The target is the transcriptional regulator MraZ from Alphaproteobacteria.

Target sequence: MSLFLSSYENRLDTKGRISVPASFRSSVSNEKFAGVVLYRSFTHNCIEGLSMSRMEQLASATDKMGVFDDALDDLSAMLFADARPLAFDVTGRIVIPADLLQHAGITDRAVFVGRGNSFQIWNPDAFRAAQTQSLNNLRAARPNLKICE

Starting minibinder sequence: SEALERSMKAYIDRVDVTDPEAMKELGAPLGELVKGGDEEVHRSAIKYLGKKMADAMAKGTEDQQRKIMQNLVLVLESLVDAKSYLERKAAQ

The predicted pose of the binder on its target:
């Protein structure tokens, strides 16, 4: 099981190469695929990331459990067609495709954000704005929550 | 059982598949249905949910379509977690 924790900011070069945090690379070090799988977030202007084994678990849910019909298979295929396996180079970098960078608004800097079984890649300013919005939403939903006030 | 199947389908009928919180709440009972081991019941419930999501996708706005895709990920994660639970329990 891969576990992604903490936040790390790194720079991209002009070709979209970026170092994946050492702790994230360590989290997938036992994987057959030395890399990560990225796709566009459907709800945020960020990139979603996970291990190949986690992606394989998601992909195999219909076959092994016998629980999906053709309609759900069609929807899940749309997800898997968008996903990009990106291998680490010898120094632990990946090349993020330009369309993912454009979706996330990433140019020369990005923040990797651990989410437990997955991670995200954000524009640093957009991440700070999203954190601020999340805290404000918590305050609005829980007015007596002292840590947000 | 047929009563469990009818109950689950009635629950799915009331769920807004574009609402992430409603879909998160659905994930737990769906996972418990898978863990309960009645293959016909959980397969029927998942097919019913899938058809509802596909119909909503065909009729939805771009924003609704994005929410349905994210909610599909939530459903898949719940099914994977239920499978992982069964594997750990069998290993004990």
């Amino acid at each position: 099981m891969s576990l992604f924790l903490s936040s790390y900011e790194n720079r991209l070069d002009t070709k979209g190469r970026i170092s994946v945090p050492a702790s994230f690379r360590s989290s997938v070090s036992n994987e057959k695929f030395a890399g990560v799988v990225l796709y566009r977030s459907f709800t945020h202007n960020c990139i979603e990331g996970l291990s190949m084994s986690r992606m394989e678990q998601l992909a195999s849910a219909t076959d092994k459990m016998g629980v999906f019909d053709d309609a759900l298979d069609d929807l899940s295929a749309m997800l898997f067609a968008d996903a990009r396996p990106l291998a680490f180079d010898v120094t632990g970098r990946i090349v993020i495709p330009a369309d993912l960078l454009q979706h996330a608004g990433i140019t020369d800097r990005a923040v990797f954000v651990g989410r437990g079984n997955s991670f995200q890649i954000w524009n640093p300013d957009a991440f700070r704005a999203a954190q601020t919005q999340s805290l404000n939403n918590l305050r609005a939903a829980r007015p007596n929550l002292k840590i947000c006030e | 059982s047929e009563a469990l199947e009818r109950s689950m389908k009635a629950y799915i009928d009331r769920v807004d598949v574009t609402d992430p919180e409603a879909m998160k709440e659905l994930g737990a009972p769906l996972g418990e249905l898978v863990k309960g081991g009645d293959e016909e019941v959980h397969r029927s419930a998942i097919k019913y949910l899938g058809k509802k999501m596909a119909d909503a996708m065909a009729k939805g706005t771009e924003d609704q379509q994005r929410k349905i895709m994210q909610n599909l990920v939530l459903v898949l994660e719940s099914l994977v977690d239920a499978k992982s639970y069964l594997e750990r329990k069998a290993a004990q």

All structures here are modelled, and each verdict on binding is a prediction drawn from them, not a measurement.

Q: How does the binder substitution L72→P, in helix 4, compare with the starting parent?

A: It comes out far behind in the prediction. The leucine rests against target L75 and S76, whereas the mutant cannot be placed reliably on the target. Proline lacks a backbone NH and probably disrupts the helix.

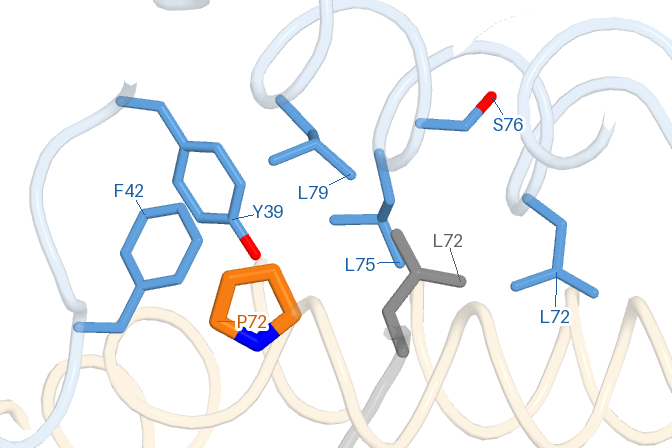
L72→P laid onto the parent's pose, with the old side chain gray, the new one orange and target residues, including L75 and S76, blue. These views use one predicted model apiece and draw its polar contacts as dashes; some don't hold up in repeat predictions, and the text doesn't count them.

Q: What does I46→M do in binder helix 3?

A: The modelled interaction is essentially unchanged, so the parent stays. Isoleucine touches target F68 and methionine meets target M65 instead, apparently an even trade of hydrophobic contacts.

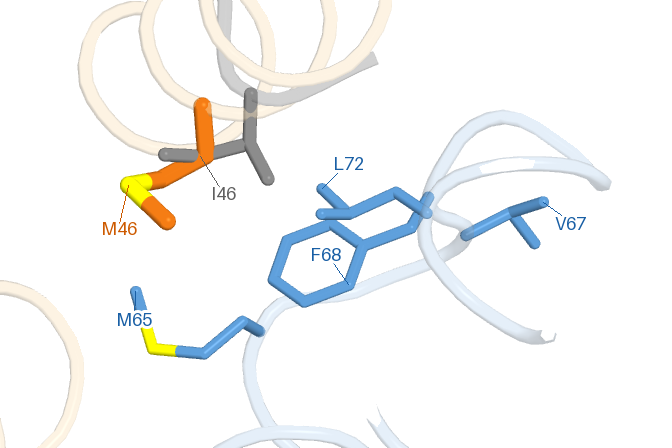
I46→M near target M65, V67 and F68.

Q: How does the binder fare with Q70→A and S84→E, both in helix 4?

A: This mutant comes out ahead in the prediction and becomes the parent. Position 70 shifts its contact from target T43 to F42, a suitable neighbour for a methyl group. E84 hydrogen-bonds to target Q57, which serine only grazes, while binder D81 loses its salt bridge to target R54. Either substitution, or both, could account for the gain.

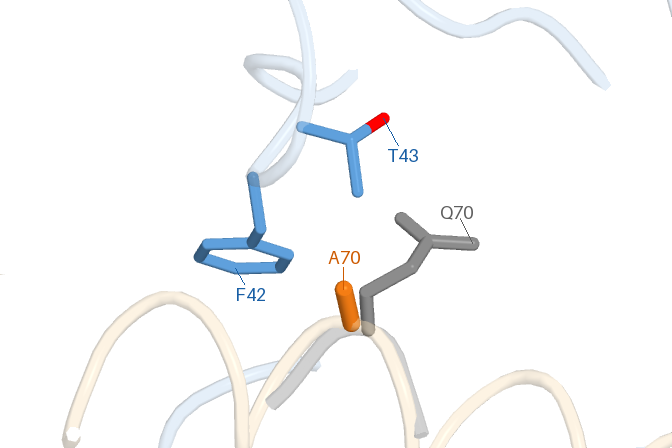
Q70→A beside target F42 and T43.

Q: What follows from L79→Y in binder helix 4?

A: The prediction is about level, and leucine stays. Tyrosine keeps the contacts with target A61 and M65 and adds K64. Binder H42 also meets target M65 and the binder's D81 salt bridge returns, so extra contacts need not bring a benefit.

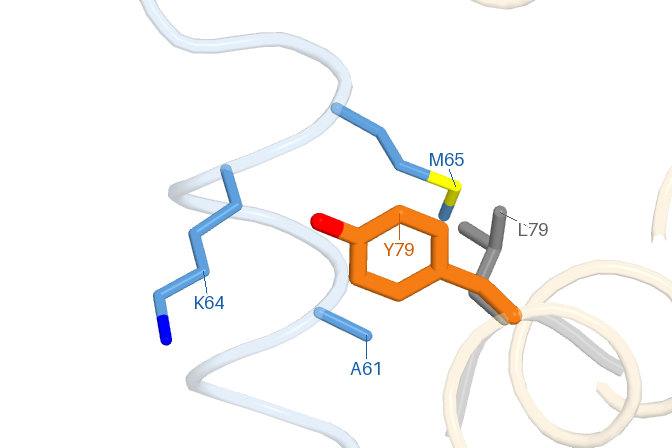
L79→Y with target A61, K64 and M65.

Q: What happens when binder helix 4 takes L72→I and E84→I?

A: The modelled interaction gets weaker. I72 still touches target L72 and L75 but loses S76, and I84 cannot make the hydrogen bond to target Q57. Either loss may matter, and a new contact between binder L76 and target F68 does not appear to compensate.

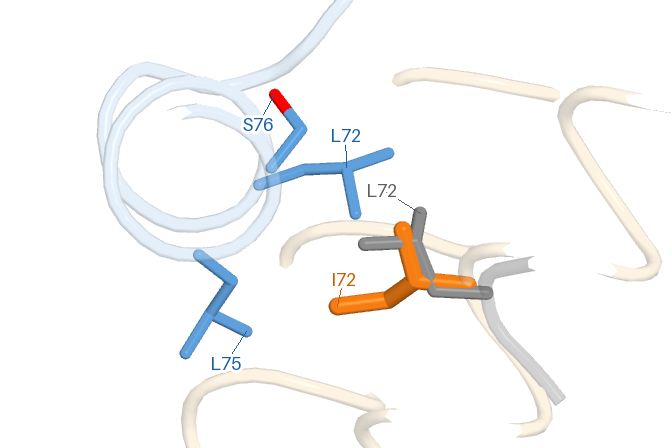
Binder L72→I against target L72, L75 and S76.

Q: How do M69→I and L79→V, in the same helix, compare with the parent?

A: Together they come out behind in the prediction. Position 69 keeps target F42 but exchanges target L79 for L75, while valine retains target A61 and M65. Contacts are even gained elsewhere, including binder V80 with target R54, so contacts alone do not explain the result. Both new residues are beta-branched, which may suit the helix less well.

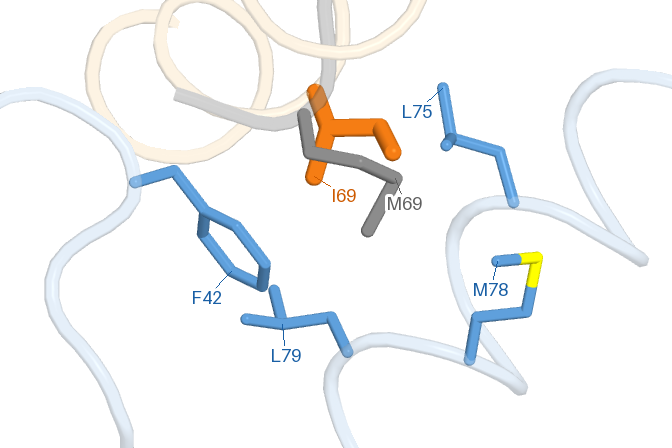
M69→I among target F42, L75, M78 and L79.

Q: What is the effect of L76→E in binder helix 4?

A: The modelled interaction gets much weaker. Leucine lies against target L58 and T62, but with glutamate no dependable bound arrangement emerges. Burying a charge in these largely nonpolar surroundings is the likely cost.

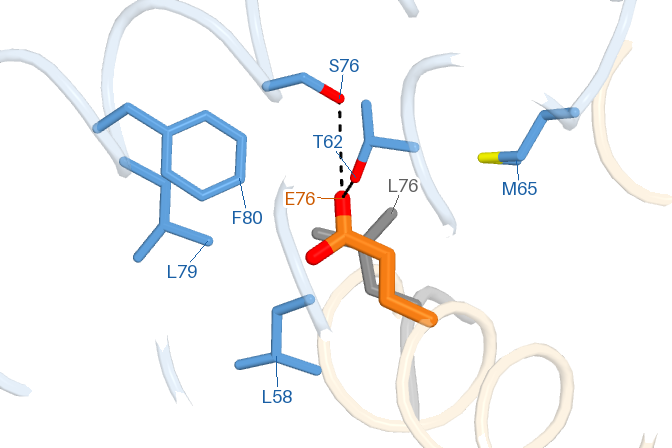
L76→E facing target L58, T62 and F80.

Q: Where does E77→Y, also in binder helix 4, leave the design?

A: It is roughly tied with the parent in the prediction and is not kept. Tyrosine settles against target R54 and L58, which glutamate only brushes, but the closer contact seems to add little.

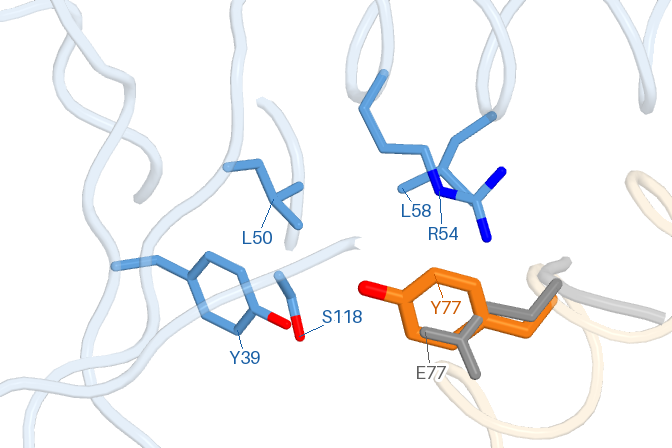
E77→Y near target R54 and L58.

Q: What does A70→E do in binder helix 4?

A: This mutant comes out behind in the prediction. Glutamate touches and hydrogen-bonds to target T43, giving up alanine's contact with target F42. The new bond may not repay the lost nonpolar contact and the cost of stripping water from a charge.

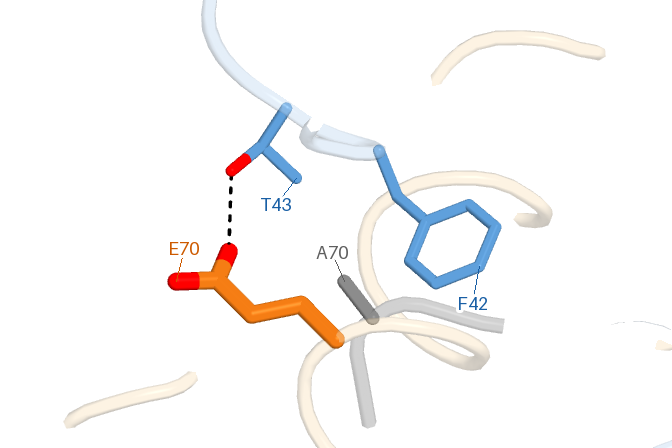
A70→E beside target F42 and T43.

Q: How does the binder respond to M69→Y with L79→I in helix 4?

A: It falls far behind in the prediction. In the parent, M69 meets target F42 and L79, and binder L79 meets target A61 and M65. The mutant's placement is too uncertain to assign contacts. A rigid ring may not fit where flexible methionine does, though the two substitutions cannot be separated.

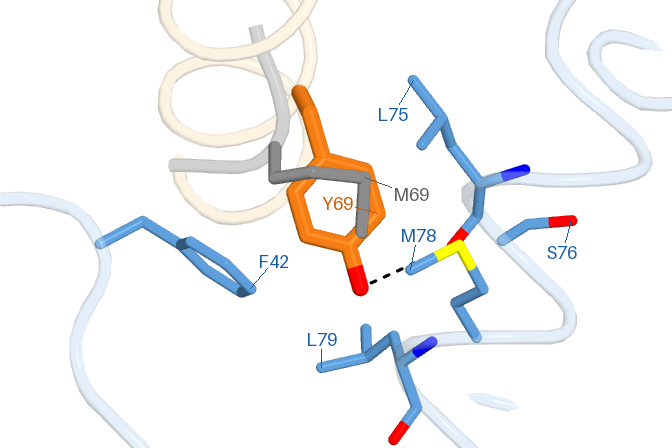
M69→Y among target F42, L75, M78 and L79.

Q: What happens with L76→F in binder helix 4?

A: The modelled interaction gets weaker. Phenylalanine keeps target T62 and reaches target S76, L79 and F80, but loses L58. Taken with the glutamate result, this suggests that the site favors leucine's shape as well as its hydrophobicity.

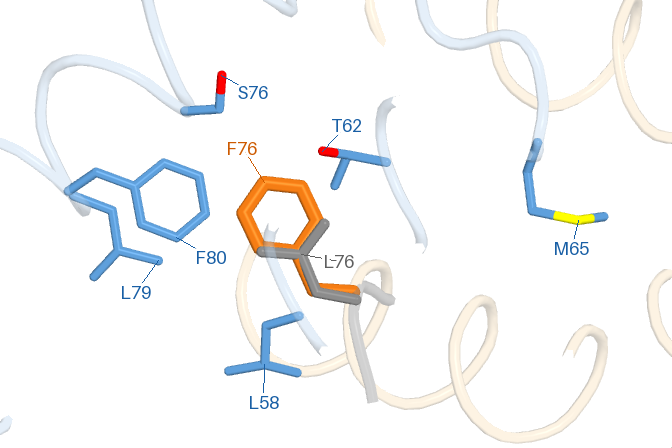
Binder L76→F with target L58, T62, S76, L79 and F80.

Q: What comes of pairing K47→H in binder helix 3 with E77→K in helix 4?

A: The pair comes out behind in the prediction. Histidine leans on target F68, whereas the original lysine skims target G66, V67 and D69. Position 77 remains only loosely in touch with target R54 and L58, while binder D81 and E84 gain salt bridges to that arginine. A positive charge near target R54 may be unfavorable, but the contacts give no clear cause.

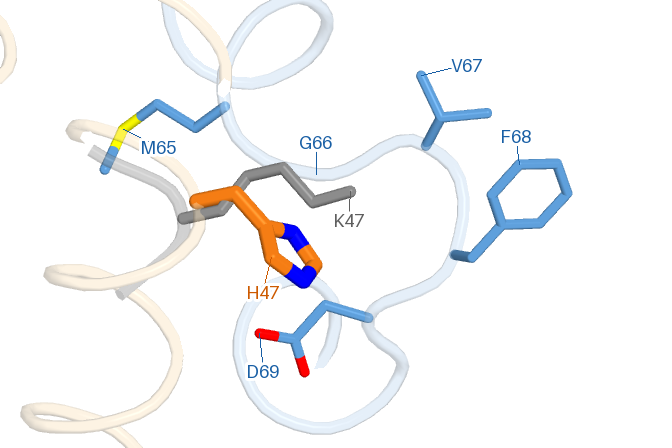
K47→H by target G66, V67, F68 and D69.

Q: How does M57→F in binder helix 3 fare?

A: The modelled interaction gets stronger, and this mutant becomes the parent. Phenylalanine keeps methionine's contact with target L75 and adds M78. Binder A54 also gains target L75, although binder L79 loses target M65. The broad ring probably covers this hydrophobic stretch of target helix more fully.

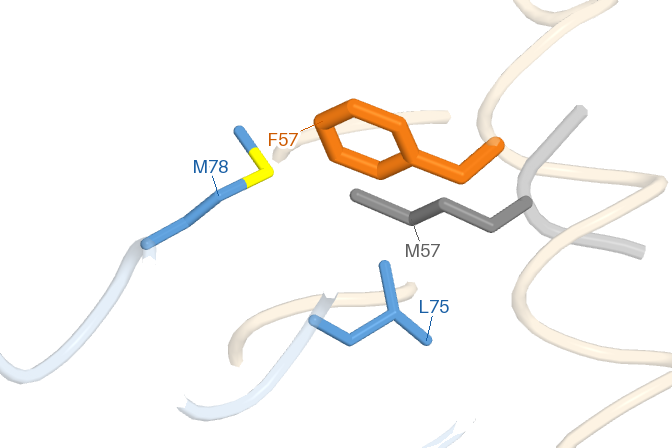
M57→F against target L75 and M78.

Q: What is the result of K51→I in binder helix 3 plus V80→E in helix 4?

A: The prediction puts this mutant far behind. Position 51 hardly reaches the target with either residue. Position 80 keeps target Q57 but loses L58, and binder E84 no longer hydrogen-bonds to target Q57. Replacing a hydrophobic contact with a charge at 80 is the likelier cause, though it is not tested alone.

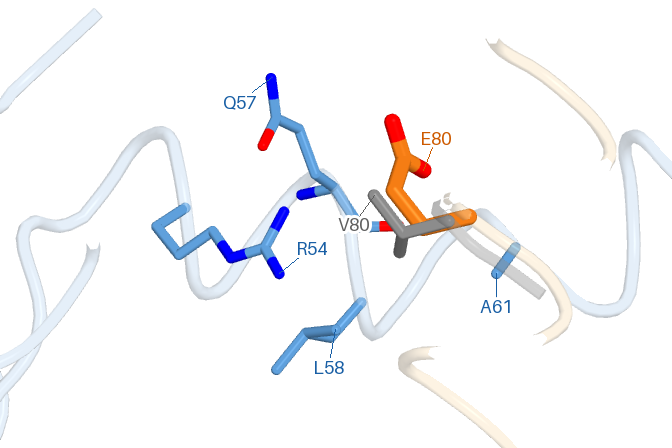
V80→E near target R54, Q57, L58 and A61.

Q: What does K83→A do in binder helix 4?

A: It comes out ahead in the prediction and is carried forward. The lysine lies against target K64, bringing like charges together. Alanine touches target K64 and M65, and binder L79 regains target M65, while binder K47 loses target D69. Relief of charge repulsion plausibly explains the gain.

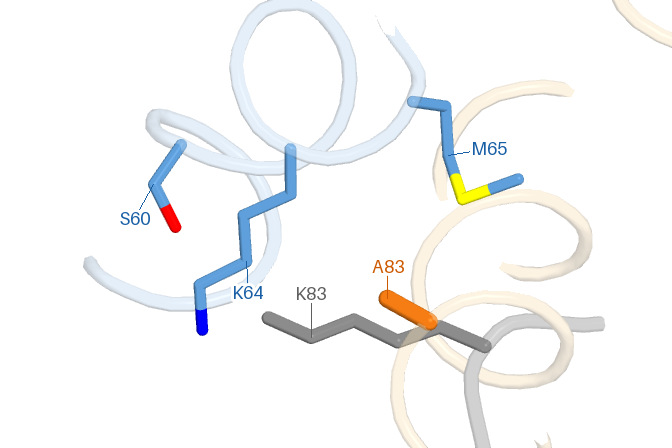
K83→A beside target S60, K64 and M65.

Q: How does K51→R in binder helix 3 compare with the parent?

A: The modelled interaction holds about steady, so lysine stays. Lysine only grazes target A71, whereas arginine contacts it and forms a salt bridge with target D69. Competition from water may limit what such a bridge is worth.

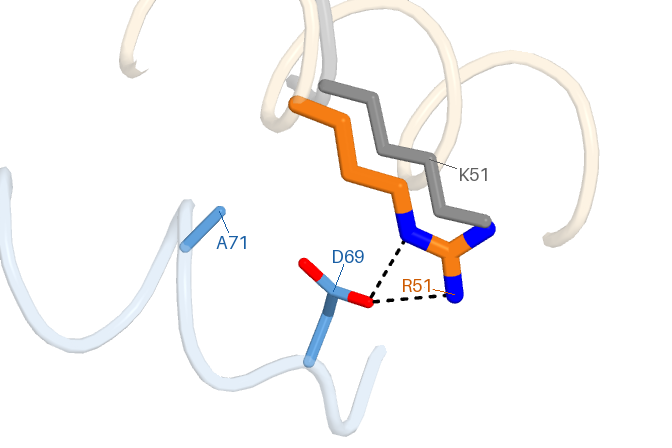
K51→R with target D69 and A71.

The best design overall carries M57→F, Q70→A, K83→A and S84→E. It comes out far ahead of the start in the prediction, with a confidently modelled interface.

Final sequence: SEALERSMKAYIDRVDVTDPEAMKELGAPLGELVKGGDEEVHRSAIKYLGKKMADAFAKGTEDQQRKIMANLVLVLESLVDAAEYLERKAAQ

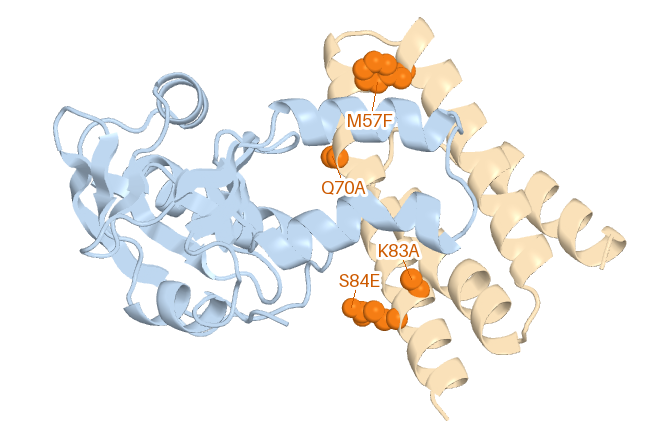
The whole final complex, with the target pale blue, the binder pale orange and side chains that differ from the start as orange spheres.

Against MraZ, the predictions favor a mostly hydrophobic face on binder helices 3 and 4. Aromatic F57 covers target L75 and M78, flexible M69 and small A70 meet target F42, and binder L72 sits against target L72, L75 and S76. Further along, nonpolar V80 meets target Q57 and L58, and binder L79, where tyrosine is tolerated, meets target A61, T62 and M65. Leucine is preferred at binder position 76 over both a charge and a larger ring. Near target K64, a small neutral residue at binder position 83 is favored over lysine, and binder E84 offers a hydrogen bond to target Q57, though its separate value is untested.

The predictions argue against proline within helix 4, glutamate at binder positions 70 and 76 and probably 80, and a positive charge facing target K64. Added contacts at binder positions 51, 77 and 79 leave predicted binding about the same, so the fit and chemistry of a side chain appear to matter more than how much it touches.